Scientist: The target is 2-amino-thiazoline-4-carboxylic acid hydrolase, with this sequence: MSDNNELGILARRKIEAEIIKPIYEILVREIGKARAQAVIGEAIEQAAIDAGKEFARKEPNGTDVKSFIALQYLWEKDNALDVKVIDADDKQYNYNVTRCRYAEMYHEMGLGEIGHLLSCARDEKFIVGYAPDVELTRTTTIMQGGACCDFRYRTKKEDV

The starting binder is a 63-residue miniprotein: MEEFKKIAEELFEEYKILIMIFMEALERKEKKSGGHHHHHHHVHRIIRKIIKVVYKKIDKYLK

The predicted pose of the binder on its target:
């Protein structure tokens, strides 16, 4: 199968959210909100790890920060993110997101309370599957009320 | 329209896997929370509702 990303990640997340919304409503009714969010969060995180592994398999020369930078256009397609790059080299990729259309989309769909599970949590796990030697640090997100998302990707150091 | 149908077909295959992950997570959370193995019937009922809803949503995209 040819992987066609013409719609970008934002469009894919919209279709996914349309399916997840009634699932979430059933879970909330049957097992309560806290447990419903735990179930959805676990499932989404596993899917994100698996997606990262699938992307890594397509890299002919392995994965690192540079190969990951080359993928970011998929998440930015359709003006999904306003991004301000701070550092980008072969060991680190540091940027701030100042507008997140994923957050706007989830809010418009009535899914604001789980938007962080549906998208932000994926970021943290995608990199685990894609490039396990690269770590993400992020302390705030627009999704959860912050002024920006402070993405800091870096190659892990060997022990000294 | 063909673009959306192609995306829906890809998501359908992903959703088979996602449903299995939801079922495993649900069983794990119910066991940890309640500690009762009798909840198998309750978990199976929830799973059937979820499968029905997922098929309905995906069918709408695949027509």
């Amino acid at each position: 199968m040819s992987d066609n990303n013409e719609l970008g990640i934002l469009a894919r997340r919209k279709i996914e959210a349309e399916i997840i919304k009634p699932i979430y409503e059933i879970l909330v009714r049957e097992i309560g909100k806290a447990r419903a969010q735990a179930v959805i969060g676990e499932a989404i995180e596993q899917a994100a790890i698996d997606a990262g592994k699938e992307f890594a398999r397509k890299e002919p020369n392995g994965t690192d920060v540079k190969s990951f930078i080359a993928l970011q256009y998929l998440w930015e397609k359709d003006n999904a993110l306003d991004v301000k790059v701070i550092d980008a080299d072969d060991k680190q990729y540091n940027y701030n997101v100042t507008r997140c259309r994923y957050a706007e989309m989830y809010h418009e769909m009535g899914l604001g309370e789980i938007g962080h599970l549906l998208s932000c949590a994926r970021d943290e796990k995608f990199i685990v599957g894609y490039a396990p030697d690269v770590e993400l640090t992020r302390t705030t997100t627009i999704m959860q009320g912050g002024a920006c998302c402070d993405f800091r990707y870096r190659t892990k150091k060997e022990d000294v | 329209m063909e673009e959306f149908k192609k995306i829906a077909e890809e998501l359908f295959e992903e959703y088979k896997i996602l449903i299995m992950i939801f079922m495993e997570a649900l069983e794990r959370k119910e066991k940890k929370s309640g500690g009762h193995h009798h909840h198998h019937h309750h978990v199976h009922r929830i799973i059937r509702k979820i499968i029905k809803v997922v098929y309905k949503k995906i069918d709408k995209y695949l027509k």

What is the site like?

Colleague: It is mostly helical, with greasy target residues such as Ile15, Ile19, Ile23 and Val39 among charged ones such as Arg12, Glu30 and Glu42. Every structure and binding effect here is computed, not measured. The starting binder, our initial incumbent, has no reliable placement on the target.

Scientist: So the binder's Lys29 and Arg45 have no known partners. Do K29W and R45M together weaken its hold?

Colleague: No, the predicted hold is about the same. Trading these positive charges for greasy side chains leaves the placement uncertain, and the incumbent stays.

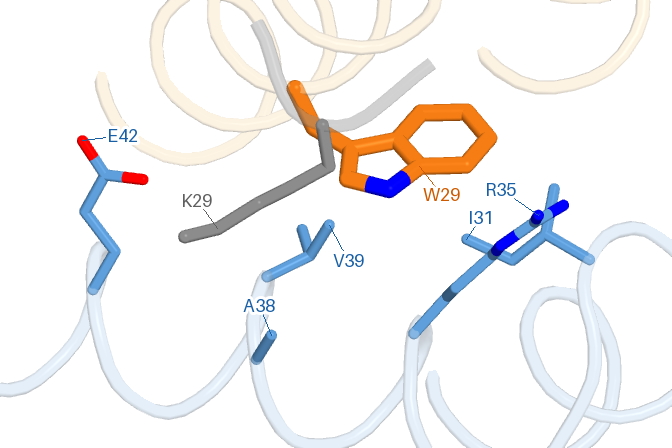
K29W near target Arg35, Val39 and Glu42, with the old side chain gray, the new one orange and target residues blue. In every panel, a dashed line is a polar contact in that particular model; only those that persist from model to model count as bonds in the text.

Scientist: Say we introduce Y15E, L18M, L26M and E30R, also at positions without known partners. Gain, loss or no real change?

Colleague: A predicted loss. Neither design docks convincingly, so contacts can't explain it.

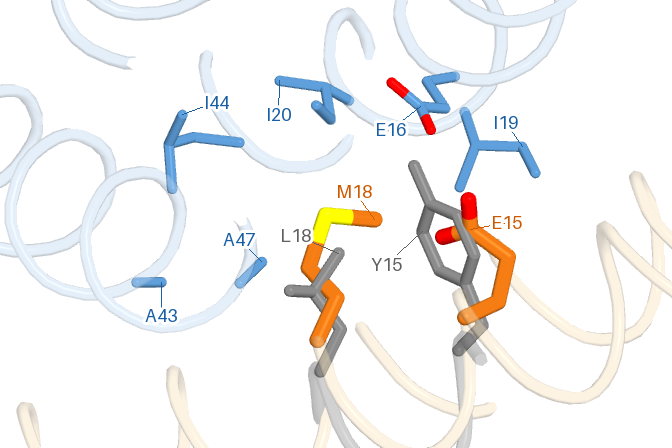
Y15E and L18M near target Glu16, Ile19 and Ile44.

Scientist: The binder's Ile21 has no established contacts either. Does I21L improve binding?

Colleague: Yes, predicted binding goes up, and this mutant becomes the incumbent. It adopts a credible pose, with Leu21 against target Ala43, Gln46 and Ala47. Leucine branches farther from the backbone and favors helices, so it may fit this patch more easily.

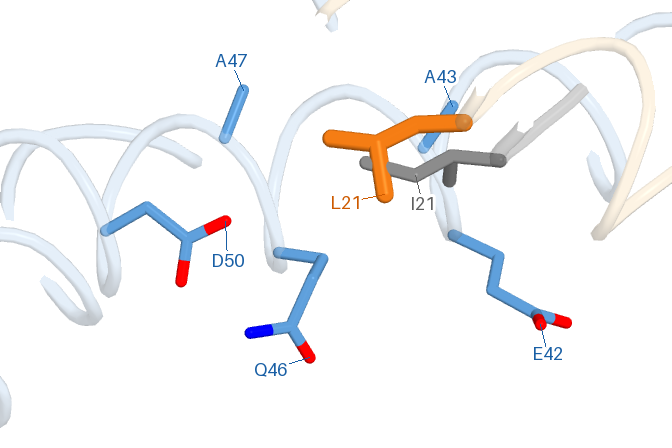
I21L beside target Ala43, Gln46 and Ala47.

Scientist: The binder's Glu14 forms a salt bridge with target Arg12. What would you anticipate from E14Q?

Colleague: Essentially no predicted change, so it isn't kept. Gln14 only grazes that arginine, and the binder's Phe22 loses target Ile44. The salt bridge seems to contribute little.

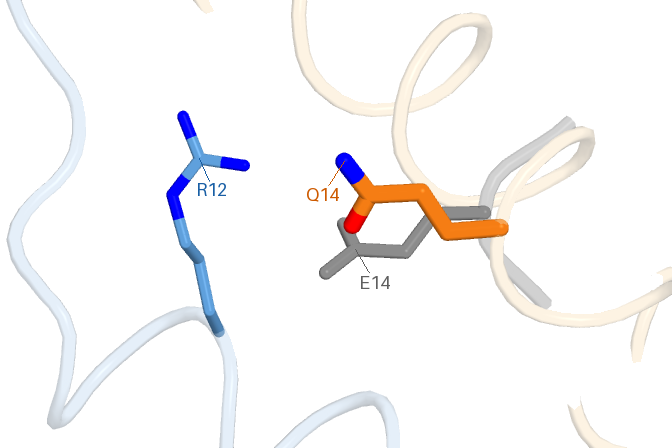
E14Q beside target Arg12.

Scientist: The binder's Tyr15 lies on target Ile15, Glu16 and Ile19, hydrogen bonding to the target's backbone. Its Leu18 meets target Glu16 and Ile44, its Lys49 target Ile26 and Glu30, and its Tyr61 target Ile15 and Glu18. Do Y15F, L18I, K49L and Y61V loosen the hold?

Colleague: Yes, the modelled hold is reduced, and the pose becomes uncertain. The mutations remove hydrogen-bonding groups and a salt bridge while reshaping greasy contacts, so none can be singled out.

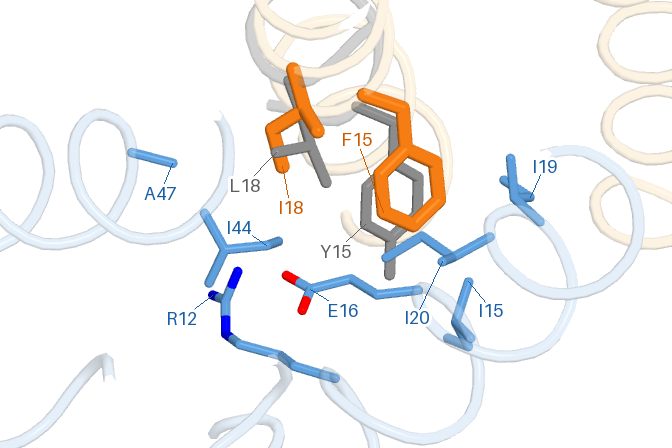
Y15F and L18I near target Ile15, Glu16, Ile19 and Ile44.

Scientist: The binder's Arg28 pairs with target Glu42. Say we make R28A: gain or loss, or neither?

Colleague: A computed loss, with no dependable pose left. Alanine cannot pair with glutamate, which suggests this salt bridge helps position the incumbent.

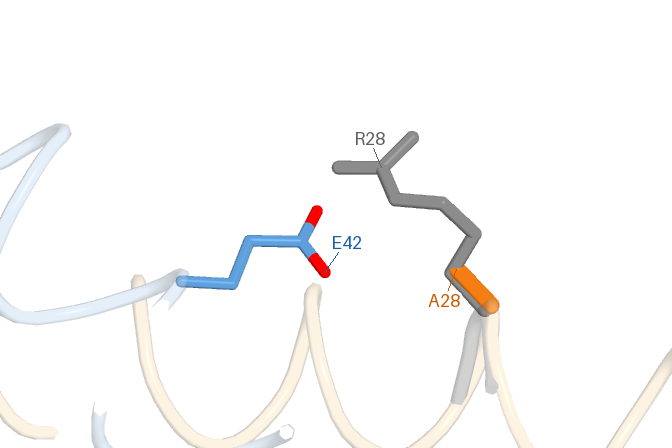
R28A beside target Glu42.

Scientist: The binder's Ala25 touches target Val39 and Glu42, while its Tyr61 rests on target Ile15 and hydrogen bonds to target Glu18. Do A25I and Y61F help?

Colleague: Yes, predicted binding rises, and both are carried forward. Ile25 keeps alanine's partners and adds target Ala43. Phe61 gives up the hydrogen bond but lies against target Ile15, Glu18 and Ile19. Elsewhere, target Ala43 trades the binder's Leu21 for its Leu18. Fuller hydrophobic packing is a plausible reason, though either mutation could be responsible.

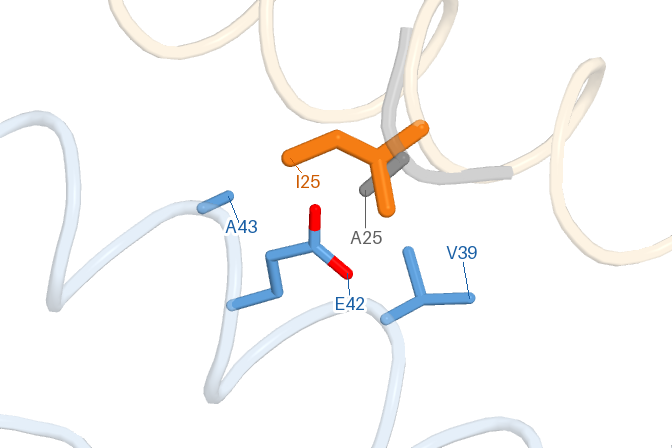
A25I beside target Val39, Glu42 and Ala43.

Scientist: What would you expect from E14R, L21Y, K57E and F61L? The binder's Glu14 pairs with target Arg12, and its Lys57 with target Glu18. Its Leu21 meets target Gln46 and Ala47, and its Phe61 has the contacts you just described.

Colleague: A predicted decline. Tyr21 gains a hydrogen bond to target Asp50, and Arg14 pairs with target Glu54. But Arg14 also sits near the like-charged target Arg12, Glu57 loses the salt bridge, and Leu61 only skims target Ile15 and Glu18. Those costs may outweigh the new bonds.

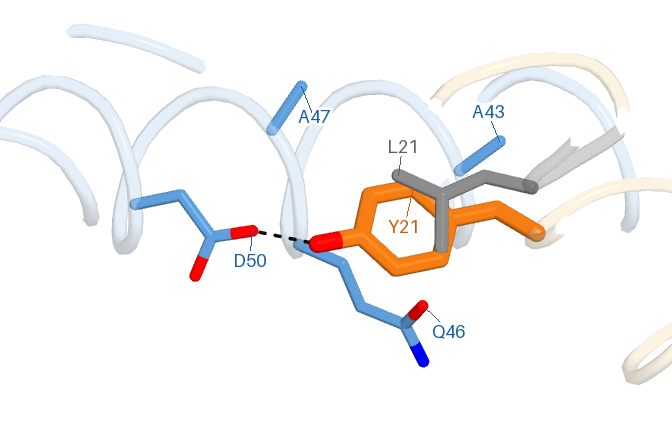
L21Y beside target Ala43, Gln46, Ala47 and Asp50.

Scientist: The binder's Leu18, Leu21 and Ile25 cover the patch around target Ala43, and its Glu30 pairs with target Arg35. Do L18F, L21I, I25T and E30K weaken the grip?

Colleague: Yes, the predicted grip is far weaker, with no trustworthy pose. This mutant undoes the helpful I21L, reshapes neighboring packing and reverses a paired charge. Any of these could contribute.

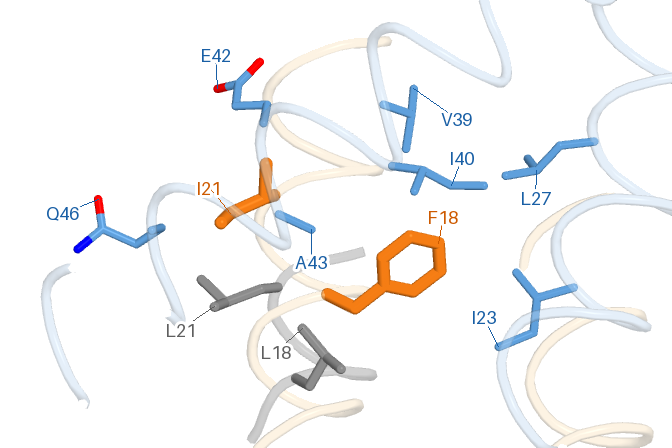
L18F and L21I near target Ile40, Ala43 and Gln46.

Scientist: The binder's Ile19 only brushes target Ile19 and Ile23. Say we make I19A. Which way does binding go?

Colleague: Down, in the prediction. Ala19 makes no lasting target contact, although the binder's Lys57 now reaches target Ile19. The isoleucine may help seal this greasy surface or support the binder's own fold.

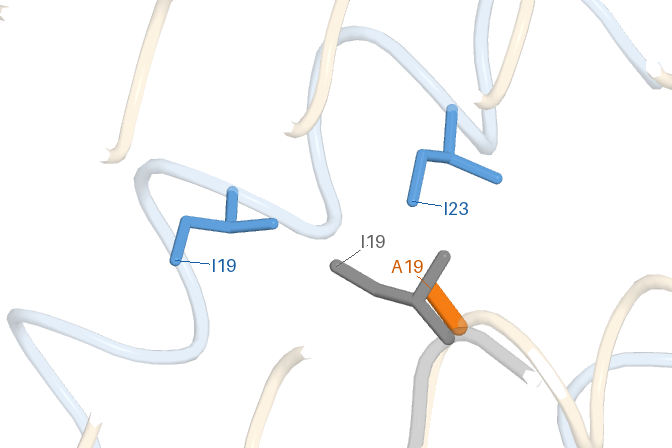
I19A near target Ile19 and Ile23.

Scientist: The binder's Ile7 grazes target Leu7, and its Leu11 rests on target Leu7 and Arg12. Its Leu18 and Ile25 both meet target Ala43. Do I7A, L11E, L18V and I25M improve binding?

Colleague: No, it is predicted to bind far worse, and no clear pose emerges. Shortening greasy side chains and charging another could strip away packing along the first helix, but the effects can't be separated.

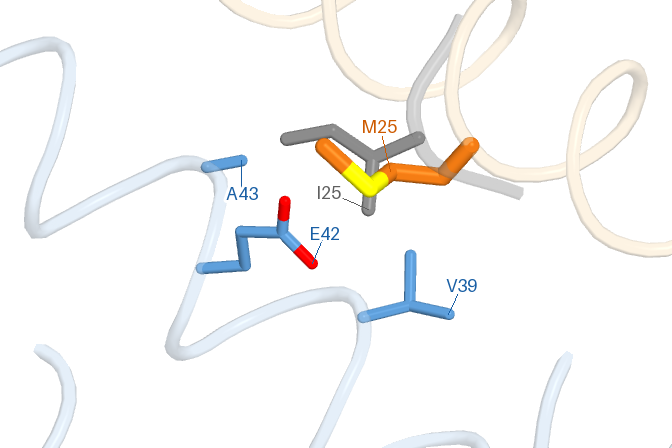
I25M near target Val39, Glu42 and Ala43.

Scientist: The binder's Leu18 touches target Glu16, Ala43 and Ile44, and its Phe22 target Ile20, Ile23, Ile40 and Ala43. On its second helix, Ile46 meets target Glu30, and Ile50 target Ile23 and Ile26. What follows from L18S, F22K, I46V and I50S?

Colleague: A steep predicted decline, without a convincing pose. Taken together, polar or charged groups probably suit this largely hydrophobic surface poorly, since burying them costs their contact with water.

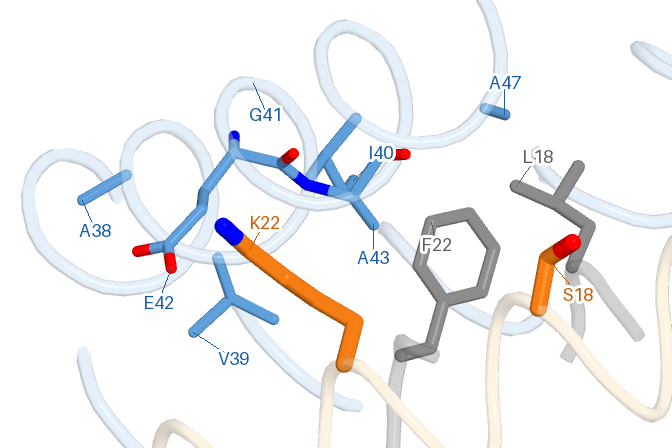
F22K and L18S, with the mutant laid onto the earlier pose, near target Ile40, Ala43 and Ala47.

Scientist: Back to the binder's Ile19 and its light touch on target Ile19 and Ile23. Does I19E reduce the hold?

Colleague: Yes, the computed hold drops sharply, and the pose is no longer reliable. Alanine only removed bulk, whereas glutamate also brings a charge toward isoleucines, which may explain the larger penalty.

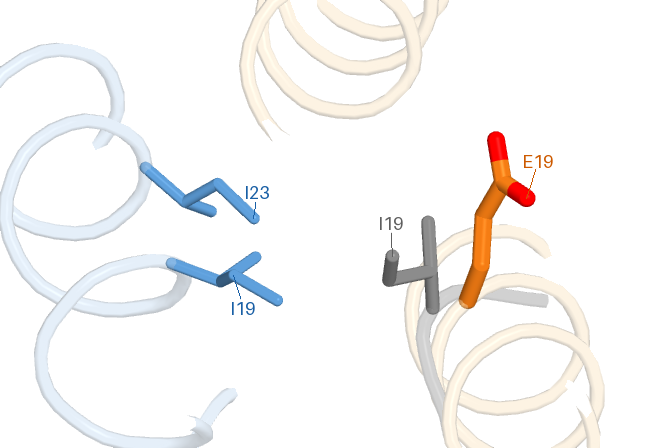
I19E near target Ile19 and Ile23.

Scientist: The binder's Glu3 has no consistent target contact. Say we put in E3R. Gain, loss or neither?

Colleague: No real predicted change, and the incumbent stands. Arg3 reaches target Asn5, while the binder's Lys57 and Phe61 lose some packing around target Glu18. The shifts may cancel, or simply matter little.

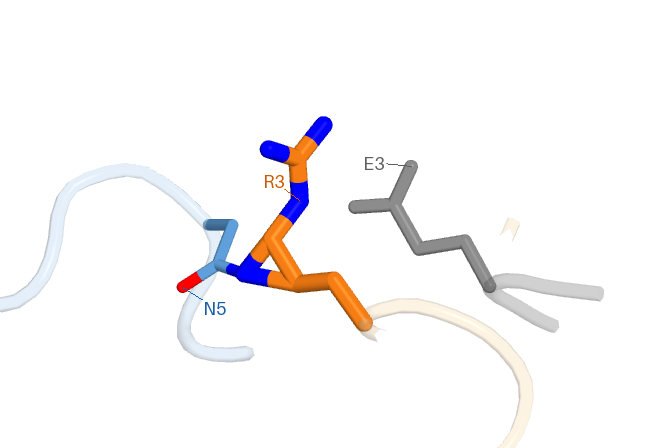
E3R near target Asn5, with the old binder laid onto the new pose.

Scientist: The binder's Tyr15 lies on target Ile15, Glu16 and Ile19, and its Ile25 and Lys29 gather around target Val39 and Glu42. Its Ile50 meets target Ile23 and Ile26. Do Y15I, I25W, K29Y and I50V strengthen binding?

Colleague: No, predicted binding is far worse, with no settled pose. The large rings at binder positions 25 and 29 might crowd the target helix, and Lys29's salt bridge to target Glu42 goes, but nothing isolates a cause.

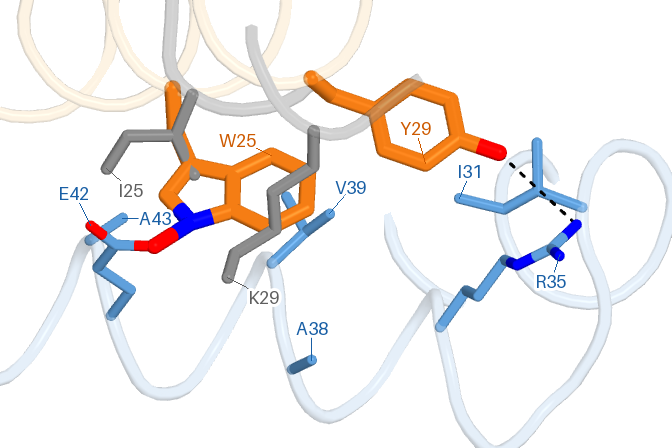
I25W and K29Y near target Ala38, Val39, Glu42 and Ala43.

Scientist: Besides that packing, the binder's Tyr15 hydrogen bonds to the backbone of target Arg12. What would you anticipate from Y15T alone?

Colleague: Essentially no predicted change, so Tyr15 stays. Thr15 keeps only target Ile19, while the binder's Ile19 settles against target Ile23. Apparently neither the ring nor its hydrogen bond is essential.

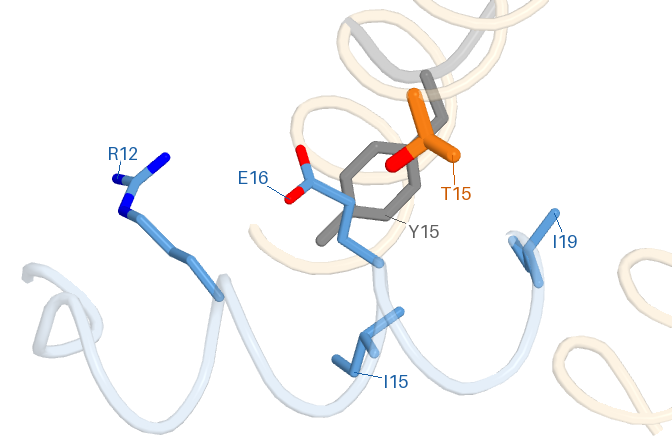
Y15T near target Arg12, Ile15, Glu16 and Ile19.

Scientist: Starting from that same tyrosine and its contacts, does Y15I alone loosen the hold?

Colleague: No, the predicted hold becomes firmer, making this the incumbent. Ile15 lacks the hydrogen bond but keeps the packing against target Ile15, Glu16 and Ile19. The binder's Leu11 gains target Ile15 and its Ile19 gains target Ile23, though its Lys57 and Ile50 lose some contacts. Isoleucine may let the helix nestle in while covering more greasy surface than threonine. The earlier loss involving Y15I therefore probably came from its companion mutations.

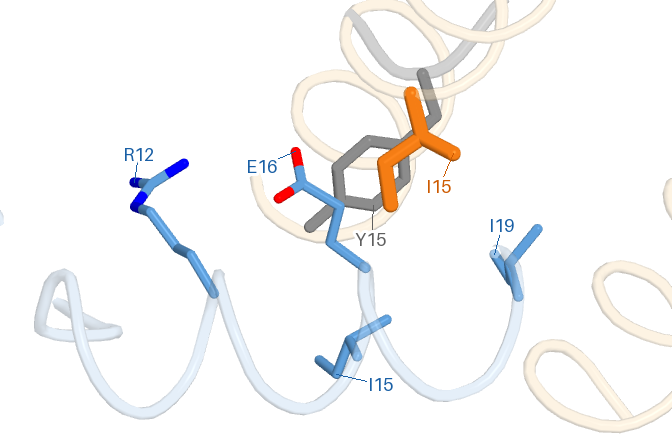
Y15I near target Arg12, Ile15, Glu16 and Ile19.

Scientist: The binder's Phe22 sits on target Ile20, Ile23, Ile40 and Ala43, and its Lys29 pairs with target Glu42. Its Ser33 grazes target Arg35, and its His42 touches target Glu30. Say we combine F22M, K29R, S33R and H42R. Gain, loss or no change?

Colleague: A predicted gain, and all are kept. Met22 retains phenylalanine's partners except target Ile23, and Arg29 preserves the salt bridge. Arg42 forms a salt bridge and a backbone hydrogen bond with target Glu30. Those bonds or methionine's flexibility may help, but the credit can't be divided. Arg33 and Arg42 both approach the positive target Arg35, evidently at a tolerable cost.

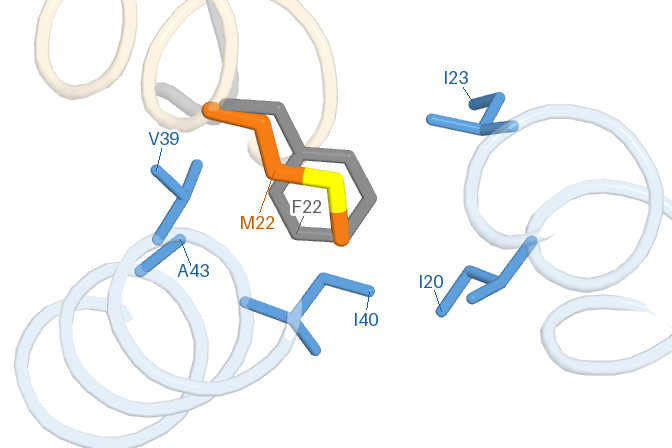
F22M among target Ile20, Ile23, Ile40 and Ala43.

Scientist: The binder's Arg29 touches target Ala38 and pairs with target Glu42. Does R29N improve binding?

Colleague: No, predicted binding stays about the same, so Arg29 remains. Asn29 loses the salt bridge and just brushes target Val39. Perhaps the binder's Arg28 is partner enough for that glutamate.

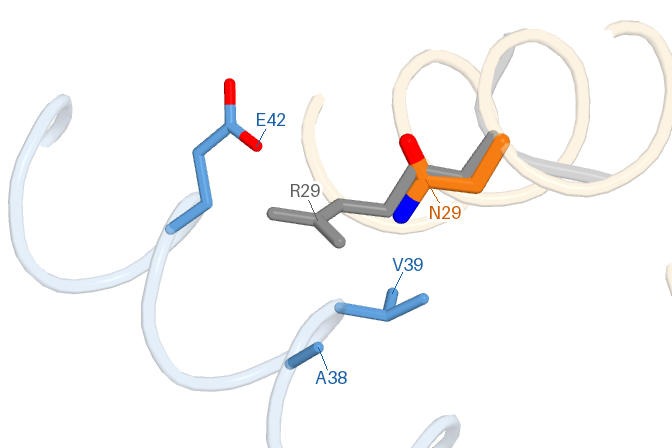
R29N near target Ala38, Val39 and Glu42.

Scientist: Which design is best overall?

Colleague: The incumbent carrying Y15I, I21L, F22M, A25I, K29R, S33R, H42R and Y61F. It is predicted to bind far better than the start, with a well-defined interface. Its sequence is: MEEFKKIAEELFEEIKILIMLMMEILERREKKRGGHHHHHHRVHRIIRKIIKVVYKKIDKFLK

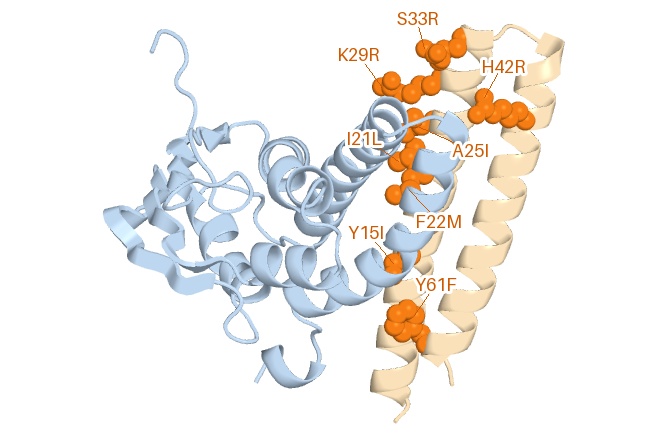
The whole final complex, with the target pale blue, the binder pale orange and side chains that differ from the start as orange spheres.

Scientist: So what does this target want from a binder?

Colleague: The predictions favor a continuous face of medium-sized hydrophobic side chains. Single mutations support isoleucine at binder positions 15 and 19, against target Ile15, Ile19 and Ile23, and leucine at 21, beside target Ala43 and Gln46. The binder's Leu18, Met22 and Ile25 complete that face, with its Ile50 and Phe61 contributing from the second helix, though evidence for these comes from contacts and combined mutations.

Among charges, the predictions favor binder Arg28 opposite target Glu42, and possibly binder Arg42 opposite target Glu30. The salt bridges from binder positions 14 and 29 each look dispensable. Avoid shrinking or charging binder position 19, and be wary of polar groups at 18, 22 and 50 or a bulky ring at 25, which appeared only in combinations predicted to bind far worse.